Q: The target is a sulfide dehydrogenase from Gammaproteobacteria, with this sequence: MRMIFTLAACAGLMSGPILADELFNQGKDVFQQLAQPSCSICHTLNDAGSSGEIGPKLDDLKPTAEQVANAVTGGVGIMPAFEETLSAEQIKAVAHYVSTASRQ

The binder is a nanobody that starts as: EVQLVESGGGLVQAGGSLRLSCAASGFGFRIYFTDWYRQAPGKQRVVVASITSDGNTGYSNSVKGRFTISRDNAKNTVYLQMNSLKPEDTAVYYCAANVRLSSGKFRGYWGQGTQVTVSS

Backbone model:
């Protein structure tokens, strides 16, 4: 009586994409869809596929998360204040997204 | 509380230069961004240059290589050096800033605008 145990070693290297930065993905969604007006209309950010030229090109400006959060909260120029239409979590998410994505 | 005042506009020949200034005055504020916008006749107001509080800059494609934004922190003043001016640069130029007030609020401010006219 021979039992042959075949151990299929599942290589754990396919555990999926990098532990997704959920804040990054949430921030991308805010940038592309949830903010009104959409950030994509006015800003160029290559990761988002946006090419707006009404506002600053974020890939060039490379703002920090704090700078993005402050601008989104209080507005600057023709960029409206979003503090009454985005939650604090959404503002944190888009700030993280923009600061990270603009440096890729 | 915070006022932005532009200066340095005027009439200049094509190929000439101008330097715009945006002086911020008031009490108990910290500037996070300063932008220069322009509005040409019959067109929407659009950004031409931006500077962060830590000195990063961005430019529109139409002015990149010709315009330089800079900041003098001691004077709370941002400059726009405009070289190689073209008739298409004719516009009212506005500065705008995002600031944190001593109250903790974030606010956007505009200047009054300064006219730049580039004649051929």
């Amino acid at each position: 009586m021979r039992m042959i145990f075949t151990l299929a070693a599942c290589a754990g290297l396919m555990s999926g994409p990098i532990l997704a930065d959920e804040l990054f993905n949430q921030g991308k969604d805010v940038f592309q869809q949830l903010a009104q007006p959409s950030c994509s209309i006015c800003h160029t950010l290559n990761d988002a596929g946006s090419s707006g030229e009404i506002g600053p090109k974020l890939d060039d400006l490379k703002p920090t998360a704090e700078q993005v959060a402050n601008a989104v909260t209080g507005g600057v120029g023709i960029m409206p204040a979003f503090e009454e239409t985005l939650s604090a979590e959404q503002i944190k998410a888009v700030a993280h997204y923009v600061s990270t994505a603009s440096r890729q | 509380e915070v006022q932005l005042v532009e200066s340095g506009g005027g009439l200049v020949q094509a190929g000439g230069s101008l330097r715009l200034s945006c002086a911020a005055s008031g009490f108990g504020f910290r500037i996070y961004f300063t932008d220069w916008y322009r509005q040409a006749p019959g067109k929407q107001r659009v950004v031409v240059a931006s500077i962060t509080s830590d000195g990063n800059t961005g430019y529109s494609n139409s002015v990149k290589g010709r315009f330089t934004i800079s900041r003098d922190n001691a004077k709370n003043t941002v400059y726009l050096q405009m070289n190689s001016l073209k008739p298409e640069d004719t516009a009212v130029y506005y500065c705008a800033a995002n600031v944190r007030l001593s109250s903790g609020k974030f606010r956007g401010y505009w200047g009054q605008g300064t006219q730049v006219t580039v004649s051929s």

Where does it sit on the target?

A: It covers the target's I54 to I78, two loop stretches and the largely helical segment between them. The nanobody's CDR loops mainly meet the helical part and the start of the second loop, while its framework rests against both loops. All structures and outcomes here come from computation, and no affinity is measured. Numbering is sequential along each chain and follows no antibody scheme.

Q: With the starting design as the baseline, what does Y32W in CDR1 do?

A: It is predicted to be tolerated, with no real gain, so the baseline stays. Tyrosine lies against the target's E66, Q67 and N70 and hydrogen-bonds to E66. Tryptophan keeps that packing without the bond, which suggests the bond is dispensable.

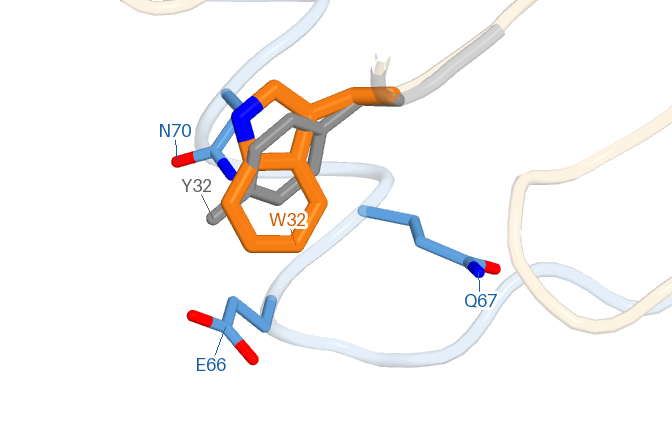
Y32W is shown with the old side chain gray, the new one orange, and target residues E66, Q67 and N70 blue. Dashes in these pictures mark polar contacts in a single prediction; the text goes by what most predictions agree on, which may be fewer bonds.

Q: What about S50M in CDR2?

A: The calculation strongly disfavors it. Serine fits against the target's P56 and L61, whereas the mutant cannot be placed reliably on the target. There is probably too little room for methionine.

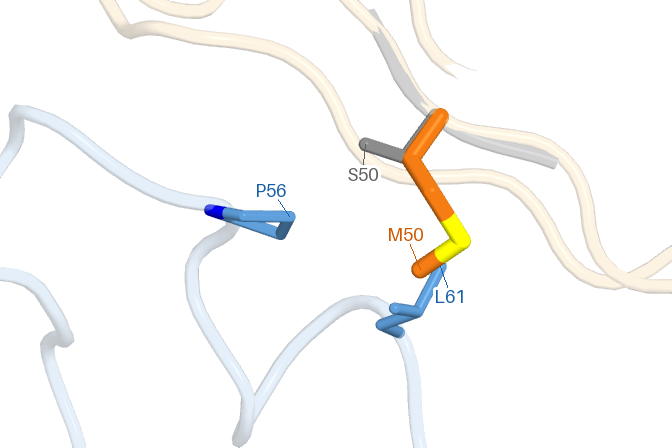
S50M is overlaid on the baseline's pose beside target P56 and L61.

Q: How does Y32W+F33L in CDR1 fare?

A: This mutant is favored by the calculation and becomes the baseline. W32 packs as it does alone. F33 touches the target's L61, P63, Q67 and A71, while the smaller leucine keeps only A71. Since Y32W alone is neutral, the gain appears to come from F33L, at least alongside W32. The shrinking contacts don't explain it, though leucine may fit the helix more easily than a rigid ring.

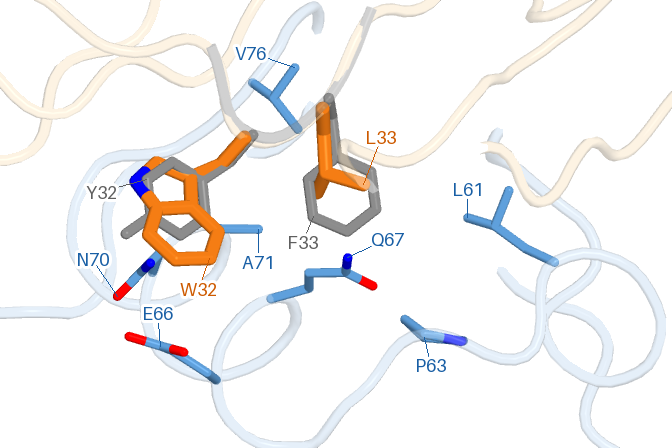
Y32W+F33L appears with target L61, P63, E66, Q67, N70, A71 and V76.

Q: What happens with G58S in CDR2?

A: It is predicted to be very damaging. Glycine only grazes the target's D60 and L61, yet serine leaves no dependable model of the complex. The position may lack space for a side chain, or need a backbone shape that glycine adopts readily.

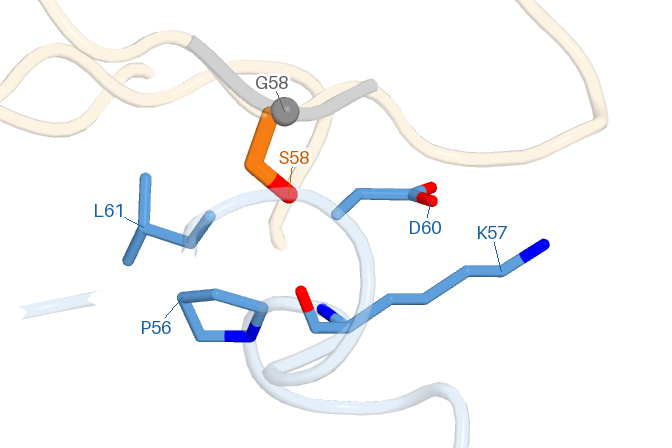
G58S is superimposed on the baseline's pose near target P56, K57, D60 and L61.

Q: And T52W, in the same loop?

A: That edit is heavily disfavored. Threonine nestles against the target's L61 and Q67, and with tryptophan the binder's placement becomes uncertain. The large ring plausibly crowds the helical surface.

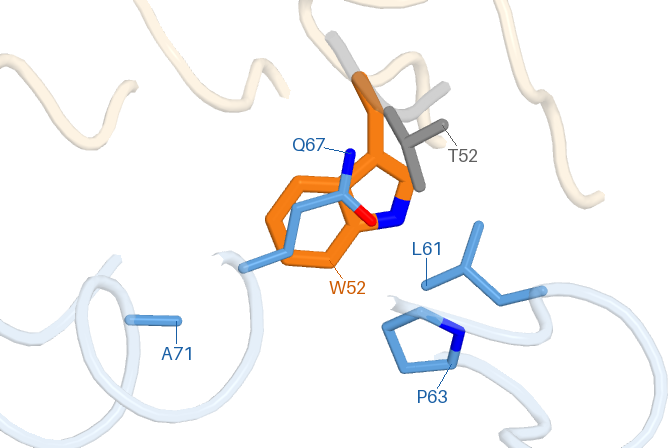
T52W is drawn with target L61, P63, Q67 and A71.

Q: What comes of I51M+T57K, also in CDR2?

A: The pair is predicted to be neutral and is not kept. Before and after, binder position 51 only brushes the target's L61, and position 57 its D60 and L61, which may explain the tolerance. Elsewhere, binder R45 gains contact with target I78, while binder W32 loses target N70.

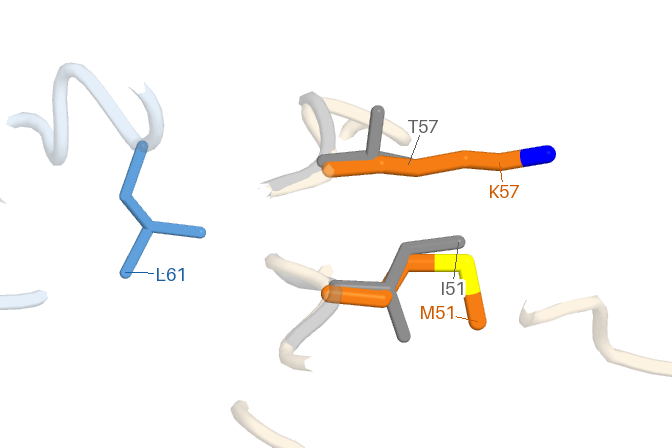
I51M+T57K is shown beside target L61.

Q: How is N56V in CDR2 judged?

A: The calculation disfavors it by a wide margin. Asparagine hydrogen-bonds to the backbone of the target's L61 and K62. Valine's side chain cannot make such bonds, a likely reason the mutant has no convincing position on the target.

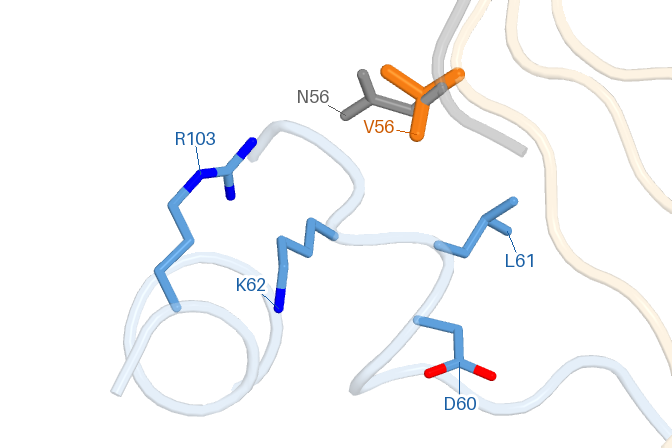
N56V appears with target D60, L61, K62 and R103.

Q: And N56I?

A: It too is predicted to be severely damaging, with no reliable arrangement of the complex. Isoleucine is larger than valine but likewise branched and nonpolar, so extra hydrophobic surface seems no substitute for the amide's bonds.

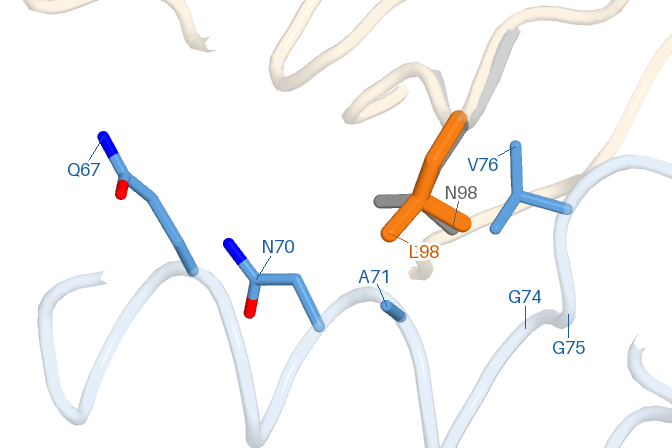
N56I is drawn near target D60, L61, K62 and R103.

Q: What does L33E+N56L do, across CDR1 and CDR2?

A: This mutant is strongly disfavored, and its placement is unresolved. Glutamate puts a charge where leucine meets the target's nonpolar A71, and N56L removes the amide that bonds to the target's backbone. Given the other edits at binder position 56, that loss could suffice, so the cost of L33E is unknown.

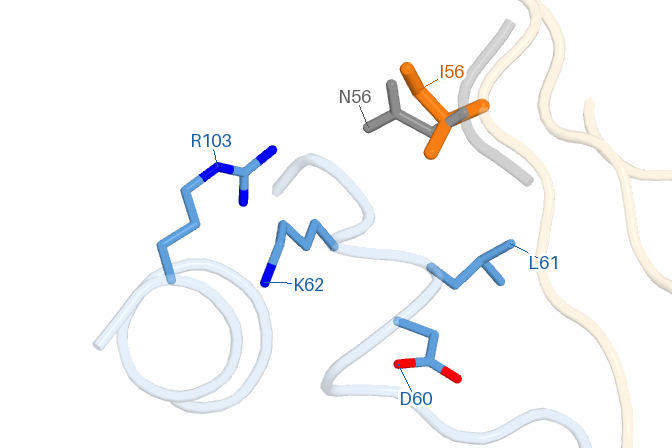
L33E is overlaid on the baseline's pose among target P56, L61, Q67, A71 and V76.

Q: What about G58H+N98L, in CDR2 and CDR3?

A: The prediction is that it does great damage, and no trustworthy complex emerges. Binder N98 hydrogen-bonds to the backbone of the target's N70 and G75 and rests against A71 and V76. Leucine cannot keep those bonds, but histidine also lands where even serine is disfavored, so the blame cannot be divided.

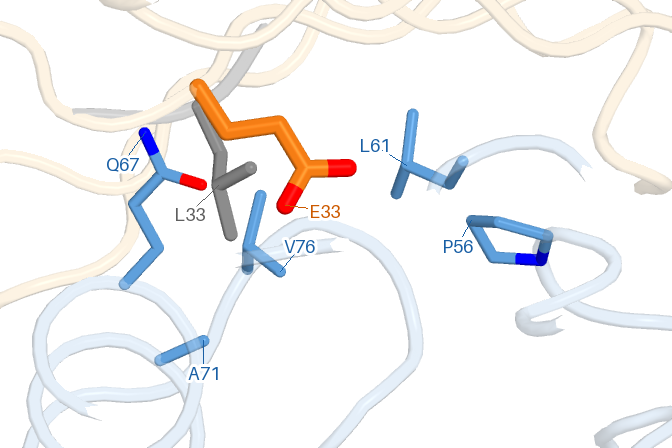
N98L is laid onto the baseline's pose with target Q67, N70, A71, G74, G75 and V76.

Q: How does A96Y+F106S in CDR3 compare?

A: It is disfavored, though less severely. Tyrosine turns a glancing contact with the target's V76 and G77 into packing and bonds to the G77 backbone. Serine, however, gives up the phenylalanine's packing against target N70 and T73. Other contacts shift too: binder R100 gains a salt bridge to target E66, while binder V47 and S50 lose packing with target I54 and L61, respectively. Losing the ring may outweigh the gains, but neither edit is tested alone.

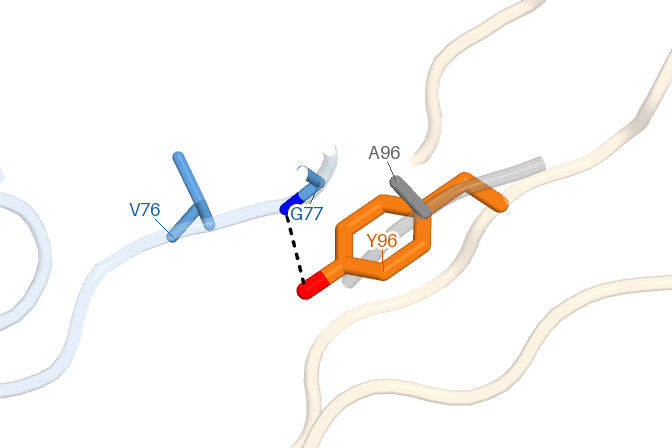
A96Y is shown with target V76 and G77.

Q: What does F106W do?

A: It is predicted to be tolerated without advantage, so F106 stays. Tryptophan preserves the packing against the target's N70 and T73 and adds a hydrogen bond to N70, while binder R45 picks up target I78. Either aromatic ring seems to serve this patch of helix.

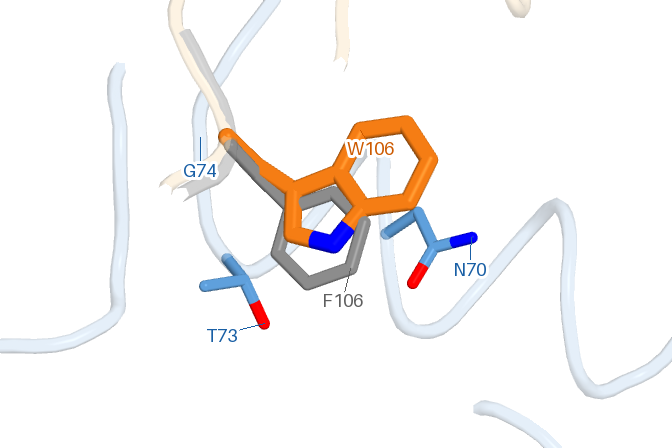
F106W appears beside target N70, T73 and G74.

Q: And L33P+R107K, in CDR1 and CDR3?

A: The calculation heavily disfavors the pair and cannot settle on a placement. L33 touches the target's A71, whereas R107 only skims its G74 and G75. Proline restricts the backbone and could distort CDR1, making it a likelier culprit than the conservative lysine, although the two are not separated.

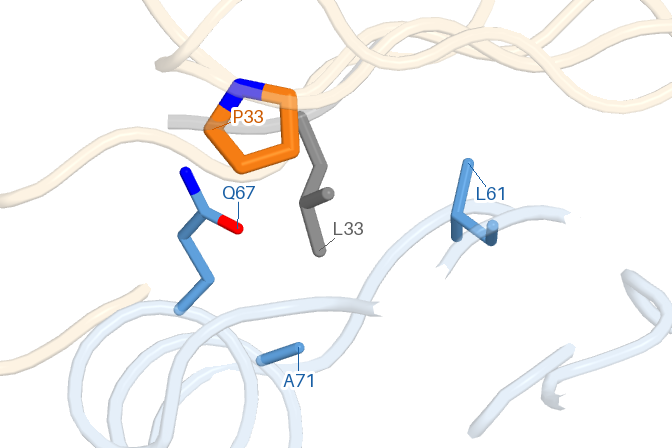
L33P is superimposed on the baseline's pose near target L61, Q67 and A71.

Q: What is the result for T52A+A97I, in CDR2 and CDR3?

A: It is predicted to be highly damaging, leaving the complex poorly defined. Alanine trims the side chain that meets the target's L61 and Q67, and isoleucine adds bulk where A97 just reaches target V76. Lost packing, crowding or both could be responsible.

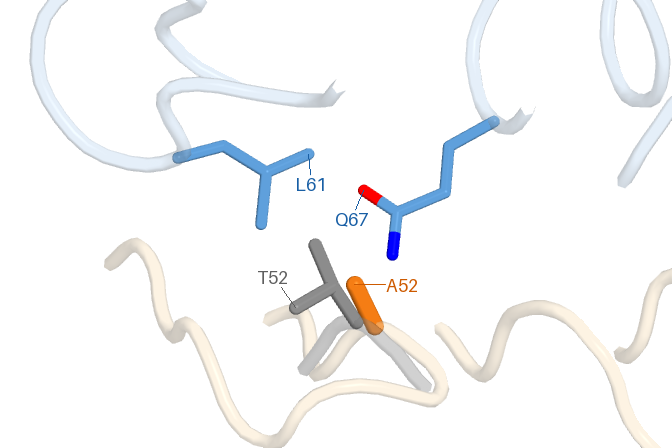
T52A is drawn with target L61 and Q67.

Q: How does R100Q in CDR3 turn out?

A: It is predicted to be highly advantageous and joins the baseline. Neither arginine nor glutamine makes a lasting contact with the target, so direct contacts don't explain the gain. Binder L33 does gain packing against target V76. Removing a long, charged side chain perhaps changes how the loops settle.

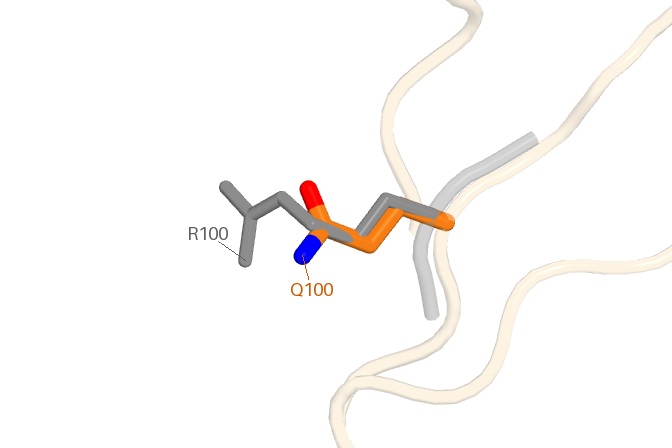
R100Q is shown with no target residue near enough to draw.

Q: What about T52V+D54N in CDR2?

A: This mutant is disfavored, and the baseline stays. Valine retains threonine's packing against the target's L61 and Q67, but asparagine loses aspartate's hydrogen bond to Q67 and only brushes target T64 and Q67. That bond is a plausible cause, though the missing threonine hydroxyl may matter too.

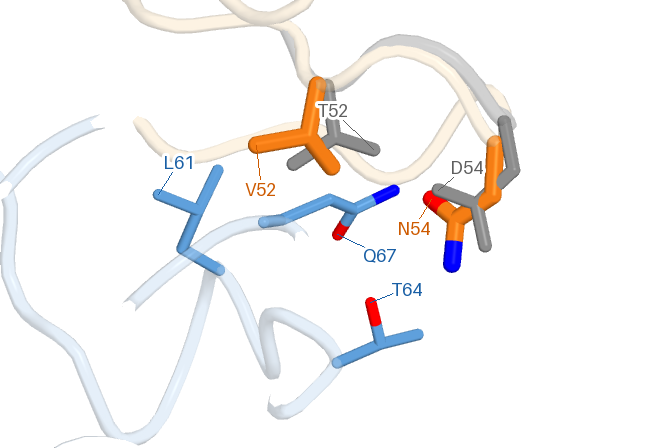
T52V+D54N appears with target L61, T64 and Q67.

Q: Which design ranks best overall?

A: The one carrying Y32W+F33L+R100Q, which is strongly favored over the start and has a confidently predicted interface. Its sequence is: EVQLVESGGGLVQAGGSLRLSCAASGFGFRIWLTDWYRQAPGKQRVVVASITSDGNTGYSNSVKGRFTISRDNAKNTVYLQMNSLKPEDTAVYYCAANVQLSSGKFRGYWGQGTQVTVSS

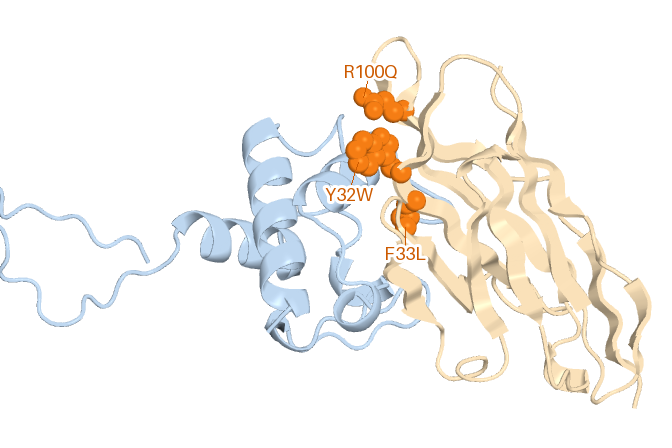
The whole final complex shows the target in pale blue and the binder in pale orange, with side chains that differ from the start as orange spheres.

Q: What does this target want from a binder?

A: The predictions favor an aromatic ring at binder position 32, against the target's E66, Q67 and N70, and another at 106, against its N70 and T73. They prefer leucine to phenylalanine at binder position 33, alongside W32, and glutamine to arginine at 100.

The favored design also keeps its polar anchors: binder S53 and D54 bond to target Q67, while binder N56, N98 and G108 bond to the target's backbone. The framework contacts are untested by edits. There, binder Q44 and V47 meet the loop around target I54, binder Y37, R45 and W110 gather around target I78, and binder N61 and K64 pair with target K57 and D60.

In CDR2, the predictions favor keeping S50, T52 and G58, avoiding added bulk there and nonpolar replacements for N56. They also argue against glutamate or proline at binder position 33, and against giving up D54, N98 or the ring at 106, though those cautions rest only on paired edits.